The starting design is a 116-residue nanobody (VHH), modelled against an MmcQ/YjbR family DNA-binding protein from Bacteroidota.

Target: MNIEDFRTYCLSFKGAYEKMPFEKAASAYDRNLLVFCVAEKWFCFVNVETFDFCNIKCAPDRIVDLQERYEGVTPAYHMNKKHWISVHFDKDVPDRTIEDLVKQSYDLVAASLPKKERAALQTP

Starting nanobody: QLQLVESGGGLVQAGGSLRLSCTASGSYDSMGWFRQGPGKEREFVAYIFIYDGAIYYADSVKGRFTISRDNAKNTLYLQMNSLKSEDTAVYYCAAEEDDPPSRMVWGKGTRVTVSS

Predicted complex (target, then binder):
């Protein structure tokens, strides 16, 4: 799975959009942080230059099991490791599993939205 | 529930210094400073991620501005040195709230005017 396939998948979810919040950063590495959002909340982010891992929300009761099962699932980058994990693209995590985990992150974030915003995600 | 209160803005001569403060009334995962100049879009200035201590600076302020934090006071600082007229803006403190549902919370802003 390449960055364009991954980007297309993340943007396929209802209400999903992307941004680069640090595009004017001093460091080139920092400028390349691509963030996928729904209703102003982050559900996934990745560095587009390196494309080595993505960062997603995860149900706390799944985190330890995923990290024990997969070498390519590691503690969160930047974010609270109680709620986030890093999922590596070039290790032992199958592409289908990466997609399932990204979908679960989107679902967690979308479910946490206020009722009005959740309803907006279900309209044409 | 999370509230952010900025202070420290004002009028300053080019080449001068100011220190902005932002006091938070709760927990957050990350926090930073943004600014909006006349006729411009809001832009990030400096940002800190709490859990690994990573700090991001905009290229336009790197080496002149320093972000720092006092955990005991739950306060974020922006030390602004070598101020230029293009630094004139309303400066906003923003934080991502701890624990779901998380959402970016913004302060009301504090105005900085740099005169020649």

Numbering is sequential along each chain, without an antibody scheme. The binder's aromatic F44, Y47, F49, Y51 and Y56 cover a patch around target F22, H78 and M79, while its CDR3 loop reaches target K41, H83 and E117. All structures and binding effects here are computed estimates, not measurements.

## Variant 1: D98N

How is binding affected by D98N?

Prediction: Positively. Binder D98 only grazes target N80, whereas N98 makes a backbone hydrogen bond to target K57. Shedding a charge may let the acidic CDR3 settle differently. This variant becomes the parent sequence, the base for further mutations.

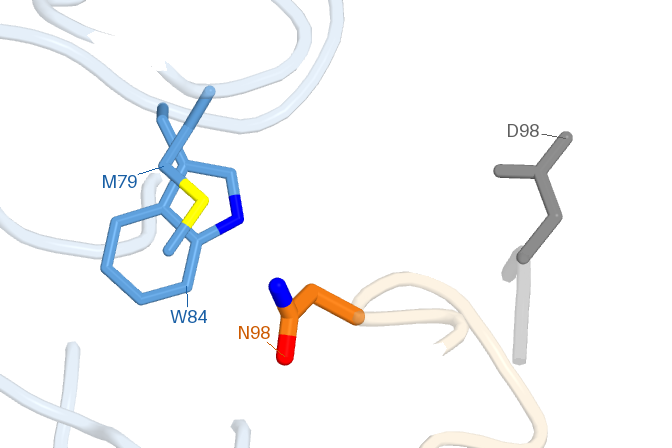
D98N near target M79 and W84, with the old side chain gray, the new one orange and target residues blue. In every panel, a dashed line is a polar contact in that particular model; the text follows the consensus of the predictions, so the two can differ.

## Variant 2: F49Q+D52Y

Which word describes the binding consequence of F49Q+D52Y?

Prediction: Decline, and a steep one. In the parent sequence, F49 rests against target F22, W42 and H78, and D52 hydrogen-bonds to that histidine. The variant cannot be placed reliably, and either mutation could be responsible.

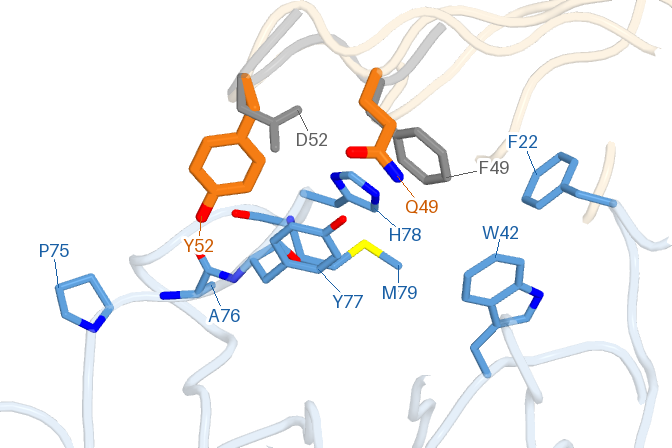
F49Q+D52Y overlaid on the parent pose, near target F22, W42 and H78.

## Variant 3: D99S

What is the expected binding outcome of D99S?

Prediction: Probably much weaker binding. Binder D99 forms a salt bridge with target K57 and touches H83. With serine, no dependable pose emerges, suggesting that this parent sequence relies on the charge pair.

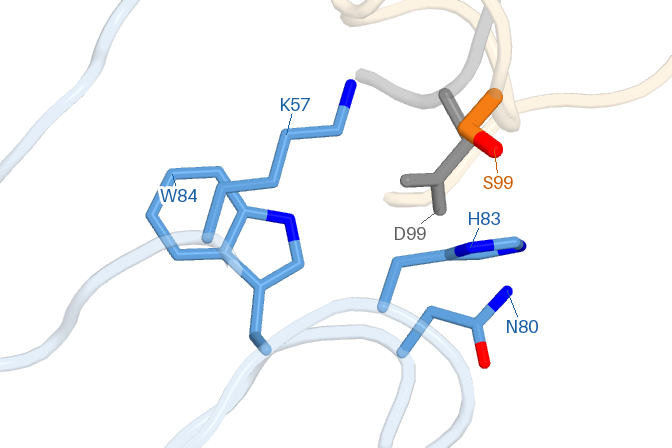
D99S beside target K57, N80, H83 and W84.

## Variant 4: F49T+S102A

Could F49T+S102A weaken the interaction?

Prediction: Yes, probably severely. The mutations remove the binder's ring against target F22, W42 and H78 and alter a residue whose backbone bonds to target K41. The pose becomes uncertain. Lost aromatic packing is a plausible cause, though it is not isolated.

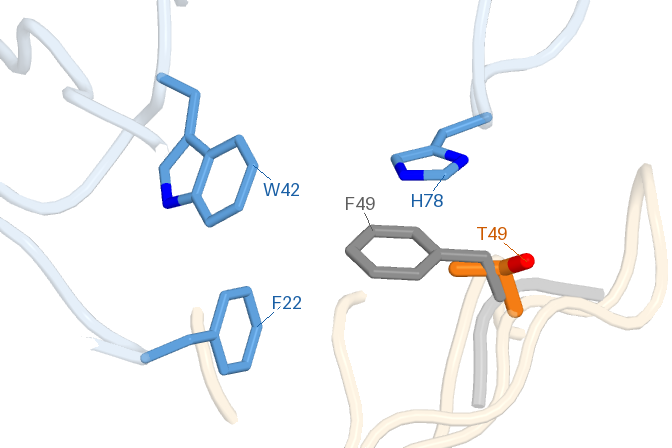
F49T overlaid on the parent pose, near target F22, W42 and H78.

## Variant 5: D29E+E96L

How does binding respond to D29E+E96L?

Prediction: Positively. Binder D29 has no stable contact, but the longer E29 reaches target M79 and hydrogen-bonds to W84. Binder E96 only skims target E40 and W42, whereas leucine lays a nonpolar surface against that tryptophan. Either change may drive the gain, which comes despite binder S102 losing its bond to target K41. Both enter the parent sequence.

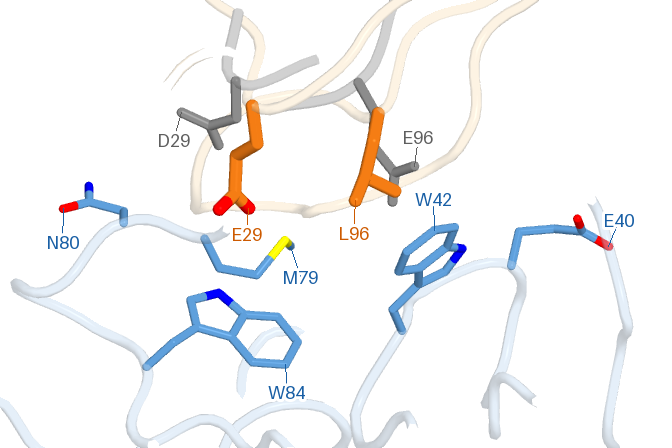
D29E+E96L with target E40, W42, M79 and W84.

## Variant 6: D99R

In brief, what does D99R do to binding?

Prediction: A sharp decline. Binder D99 pairs with target K57 and hydrogen-bonds to H83. Arginine would bring a positive charge beside the lysine, which may explain why no reliable pose is found.

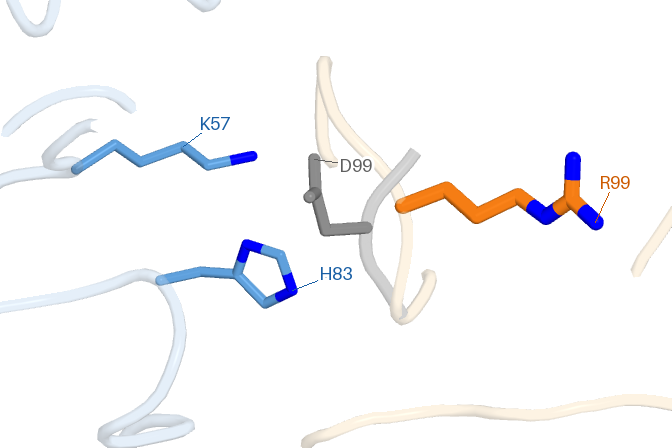
D99R overlaid on the parent pose, beside target K57 and H83.

## Variant 7: L96D+N98T

What should we expect from L96D+N98T?

Prediction: Probably diminished binding. Binder position 96 trades packing against target W42 for a salt bridge to K41, while position 98 has no lasting contact before or after. Binder E29 also loses its bond to target W84, and binder D99 its bridge to target K57. The new charge pair apparently cannot cover these losses.

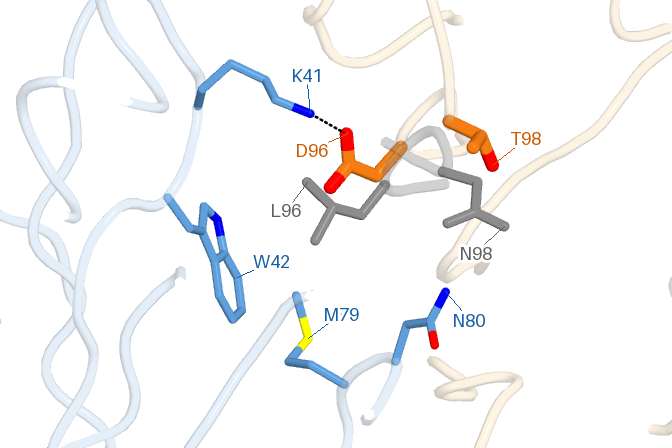
L96D+N98T with target K41, W42, M79 and N80.

## Variant 8: D99S+R103E

Could D99S+R103E loosen the complex?

Prediction: Yes, it likely does. Binder position 99 lets go of target K57 and H83. Binder position 103 switches salt-bridge partners, from target E117 to K41. The effects of the two mutations cannot be separated here.

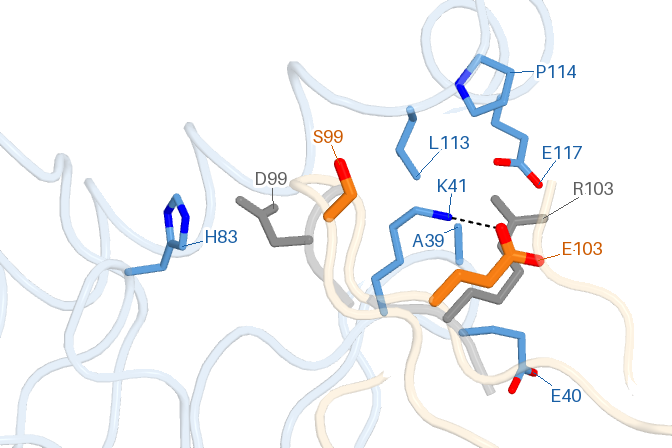
D99S+R103E with target E40, K41, H83 and E117.

## Variant 9: S102D

How is binding affected by S102D?

Prediction: Negatively. Binder S102 only brushes the target, while aspartate forms a salt bridge with target K57. That looks attractive, but binder D99 stops packing against the same lysine, so the two acids may compete.

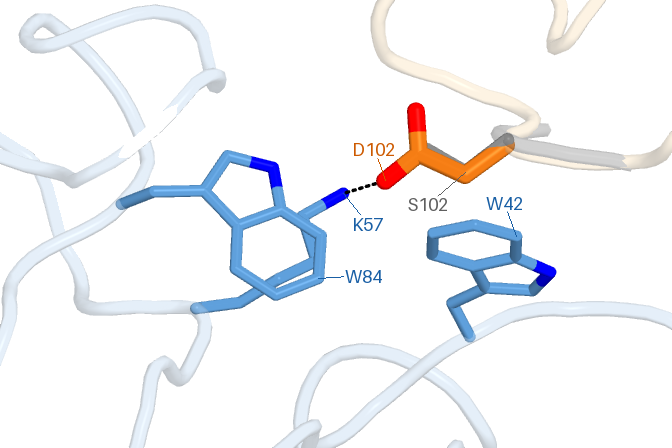
S102D near target W42, K57 and W84.

## Variant 10: P101S

Which word sums up the effect of P101S on binding?

Prediction: Improvement, by a wide margin. Binder P101 simply leans on target K41, whereas serine hydrogen-bonds to it through both backbone and side chain. Binder P100 and S102 gain hydrogen bonds to target K57, and binder D99 gains one to target W84. Removing proline's constraint plausibly lets the whole loop fit better. P101S joins the parent sequence.

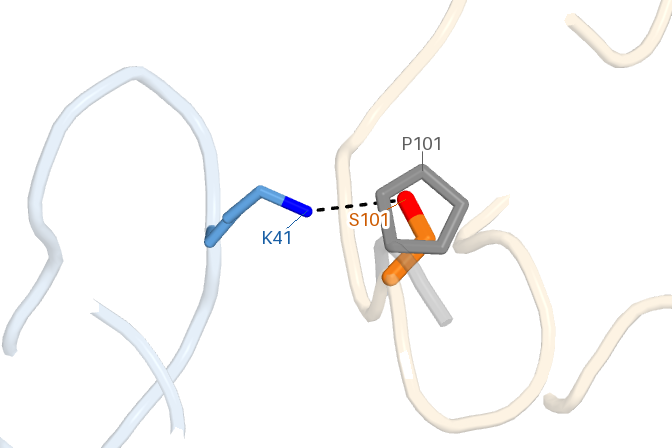
P101S beside target K41.

## Variant 11: E29Y

What is the expected binding outcome of E29Y?

Prediction: Probably greatly diminished binding. Binder E29 hydrogen-bonds to target W84, but tyrosine finds no steady partner. Binder Y56, D59 and D99 also lose contacts, suggesting that the bulky ring disturbs the wider fit.

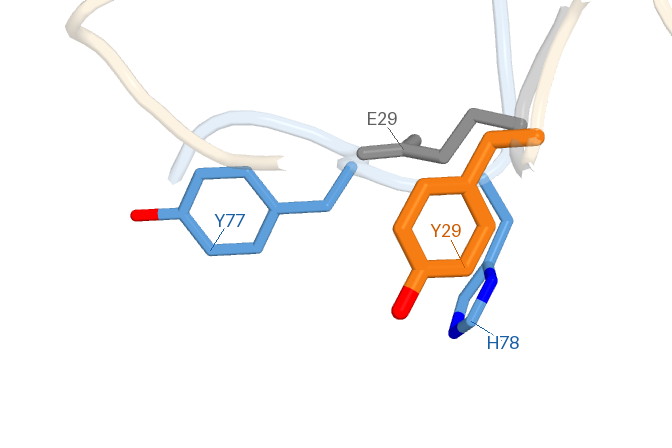
E29Y with target Y77 and H78.

## Variant 12: D99S

Could D99S weaken binding in the current parent sequence?

Prediction: Unlikely; it should stay similar. Serine gives up the salt bridge to target K57 but keeps the contact with H83 and the hydrogen bond to W84. The same mutation is very costly in variant 3; perhaps the loop's added bonds to target K41 and K57 now make the bridge dispensable. The parent sequence keeps D99.

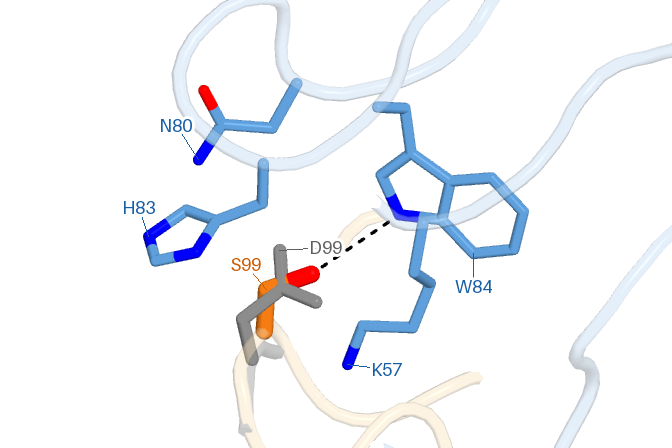
D99S among target K57, N80, H83 and W84.

## Variant 13: L96S+D99K

How does L96S+D99K affect binding?

Prediction: Very negatively. The binder loses the leucine that covers target W42, and a positive charge replaces the acid facing target K57. Both could hurt, but there is no trustworthy pose to inspect.

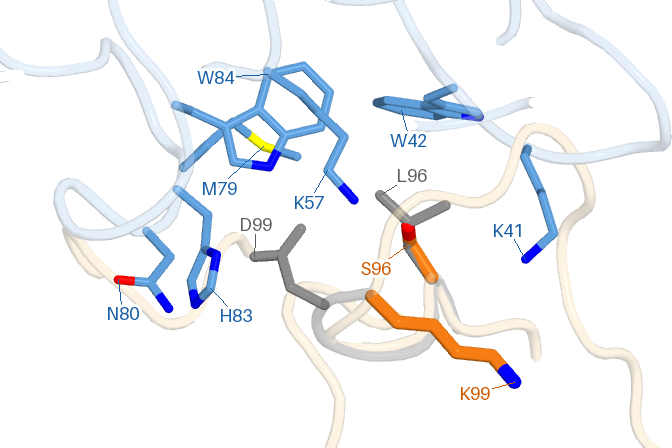
L96S+D99K overlaid on the parent pose, near target W42, K57, H83 and W84.

## Variant 14: S101L

In short, what is the binding consequence of S101L?

Prediction: A large decline. Leucine keeps the backbone bond to target K41 and touches S112, but lacks serine's hydrogen-bonding hydroxyl. Binder D99 and R103 also lose bonds to target W84 and A39, respectively. A small polar residue seems to suit this site better than proline or leucine.

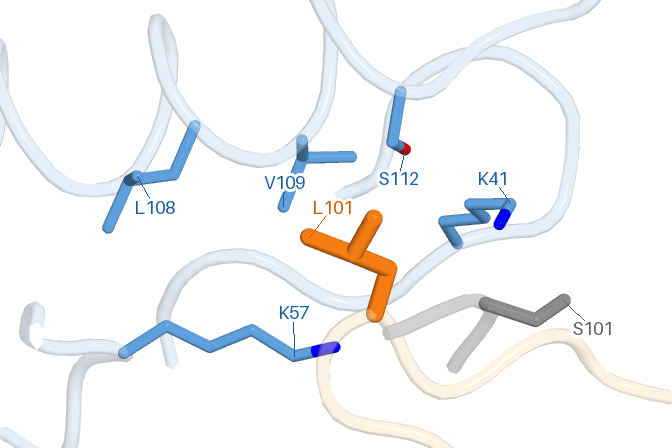
S101L with target K41, K57 and S112.

## Variant 15: F49Y

What binding outcome is expected for F49Y?

Prediction: Probably far weaker binding. Tyrosine still meets target H78 and M79 but no longer F22, and binder D99 loses its bond to target W84. The added hydroxyl may fit poorly in this largely nonpolar patch.

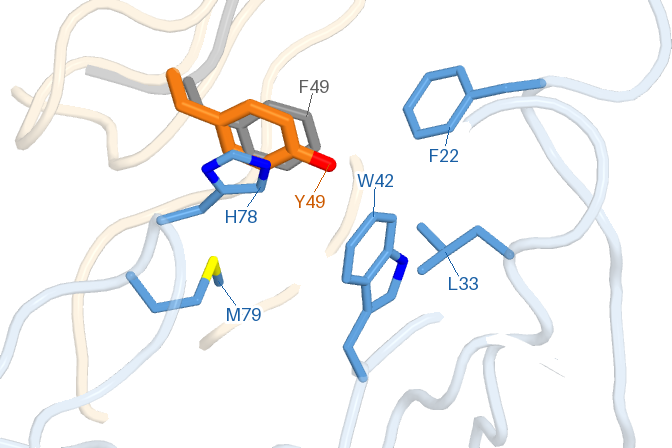
F49Y among target F22, L33, W42, H78 and M79.

## Variant 16: Y51N

Could Y51N weaken the interaction?

Prediction: Unlikely; it should change little. Asparagine still lies against target M79 and N80, without tyrosine's hydrogen bond to the latter. Binder E29 and D99 pick up bonds to target N80, which may compensate. The parent sequence keeps Y51.

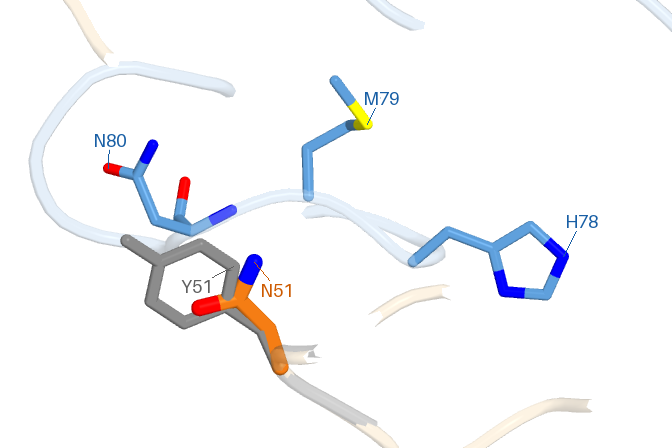
Y51N beside target H78, M79 and N80.

## What this target wants

The best design is variant 10, which carries D29E+E96L+D98N+P101S and is predicted to bind far better than the start, with a confidently modelled interface.

Final sequence: QLQLVESGGGLVQAGGSLRLSCTASGSYESMGWFRQGPGKEREFVAYIFIYDGAIYYADSVKGRFTISRDNAKNTLYLQMNSLKSEDTAVYYCAALENDPSSRMVWGKGTRVTVSS

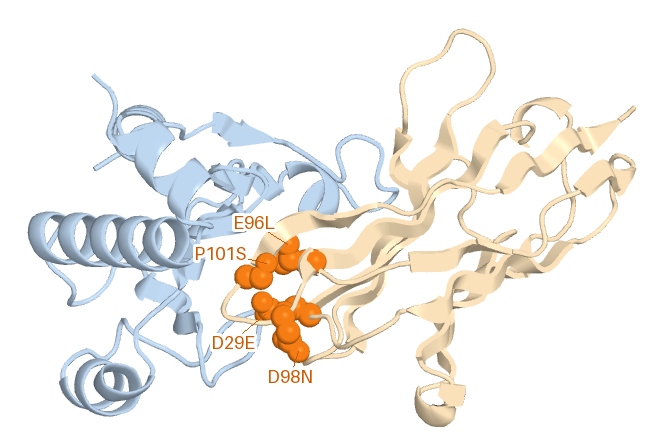
The final complex, with the target pale blue, the binder pale orange and side chains that differ from the start as orange spheres.

The predictions favor an aromatic binder face over target F22, H78 and M79, with phenylalanine at 49; position 51 also tolerates asparagine. Binder F44, Y47, D52 and Y56 contact this patch too, though none is varied alone. Glutamate at 29, reaching target W84, and leucine at 96, covering target W42, are favored as a pair.

In CDR3, they favor hydrogen bonds to target K41 and K57, supported by neutral asparagine at 98 and small polar serines at 101 and 102. Binder R103 pairs with target E117. Aspartate suits position 99, with serine matching it only in the best design's more extensively bonded loop.

The predictions argue against positive charge at 99, bulky replacements at 29 or 101, and more polar residues at 49 or 96. They also discourage adding a salt bridge at the expense of existing contacts.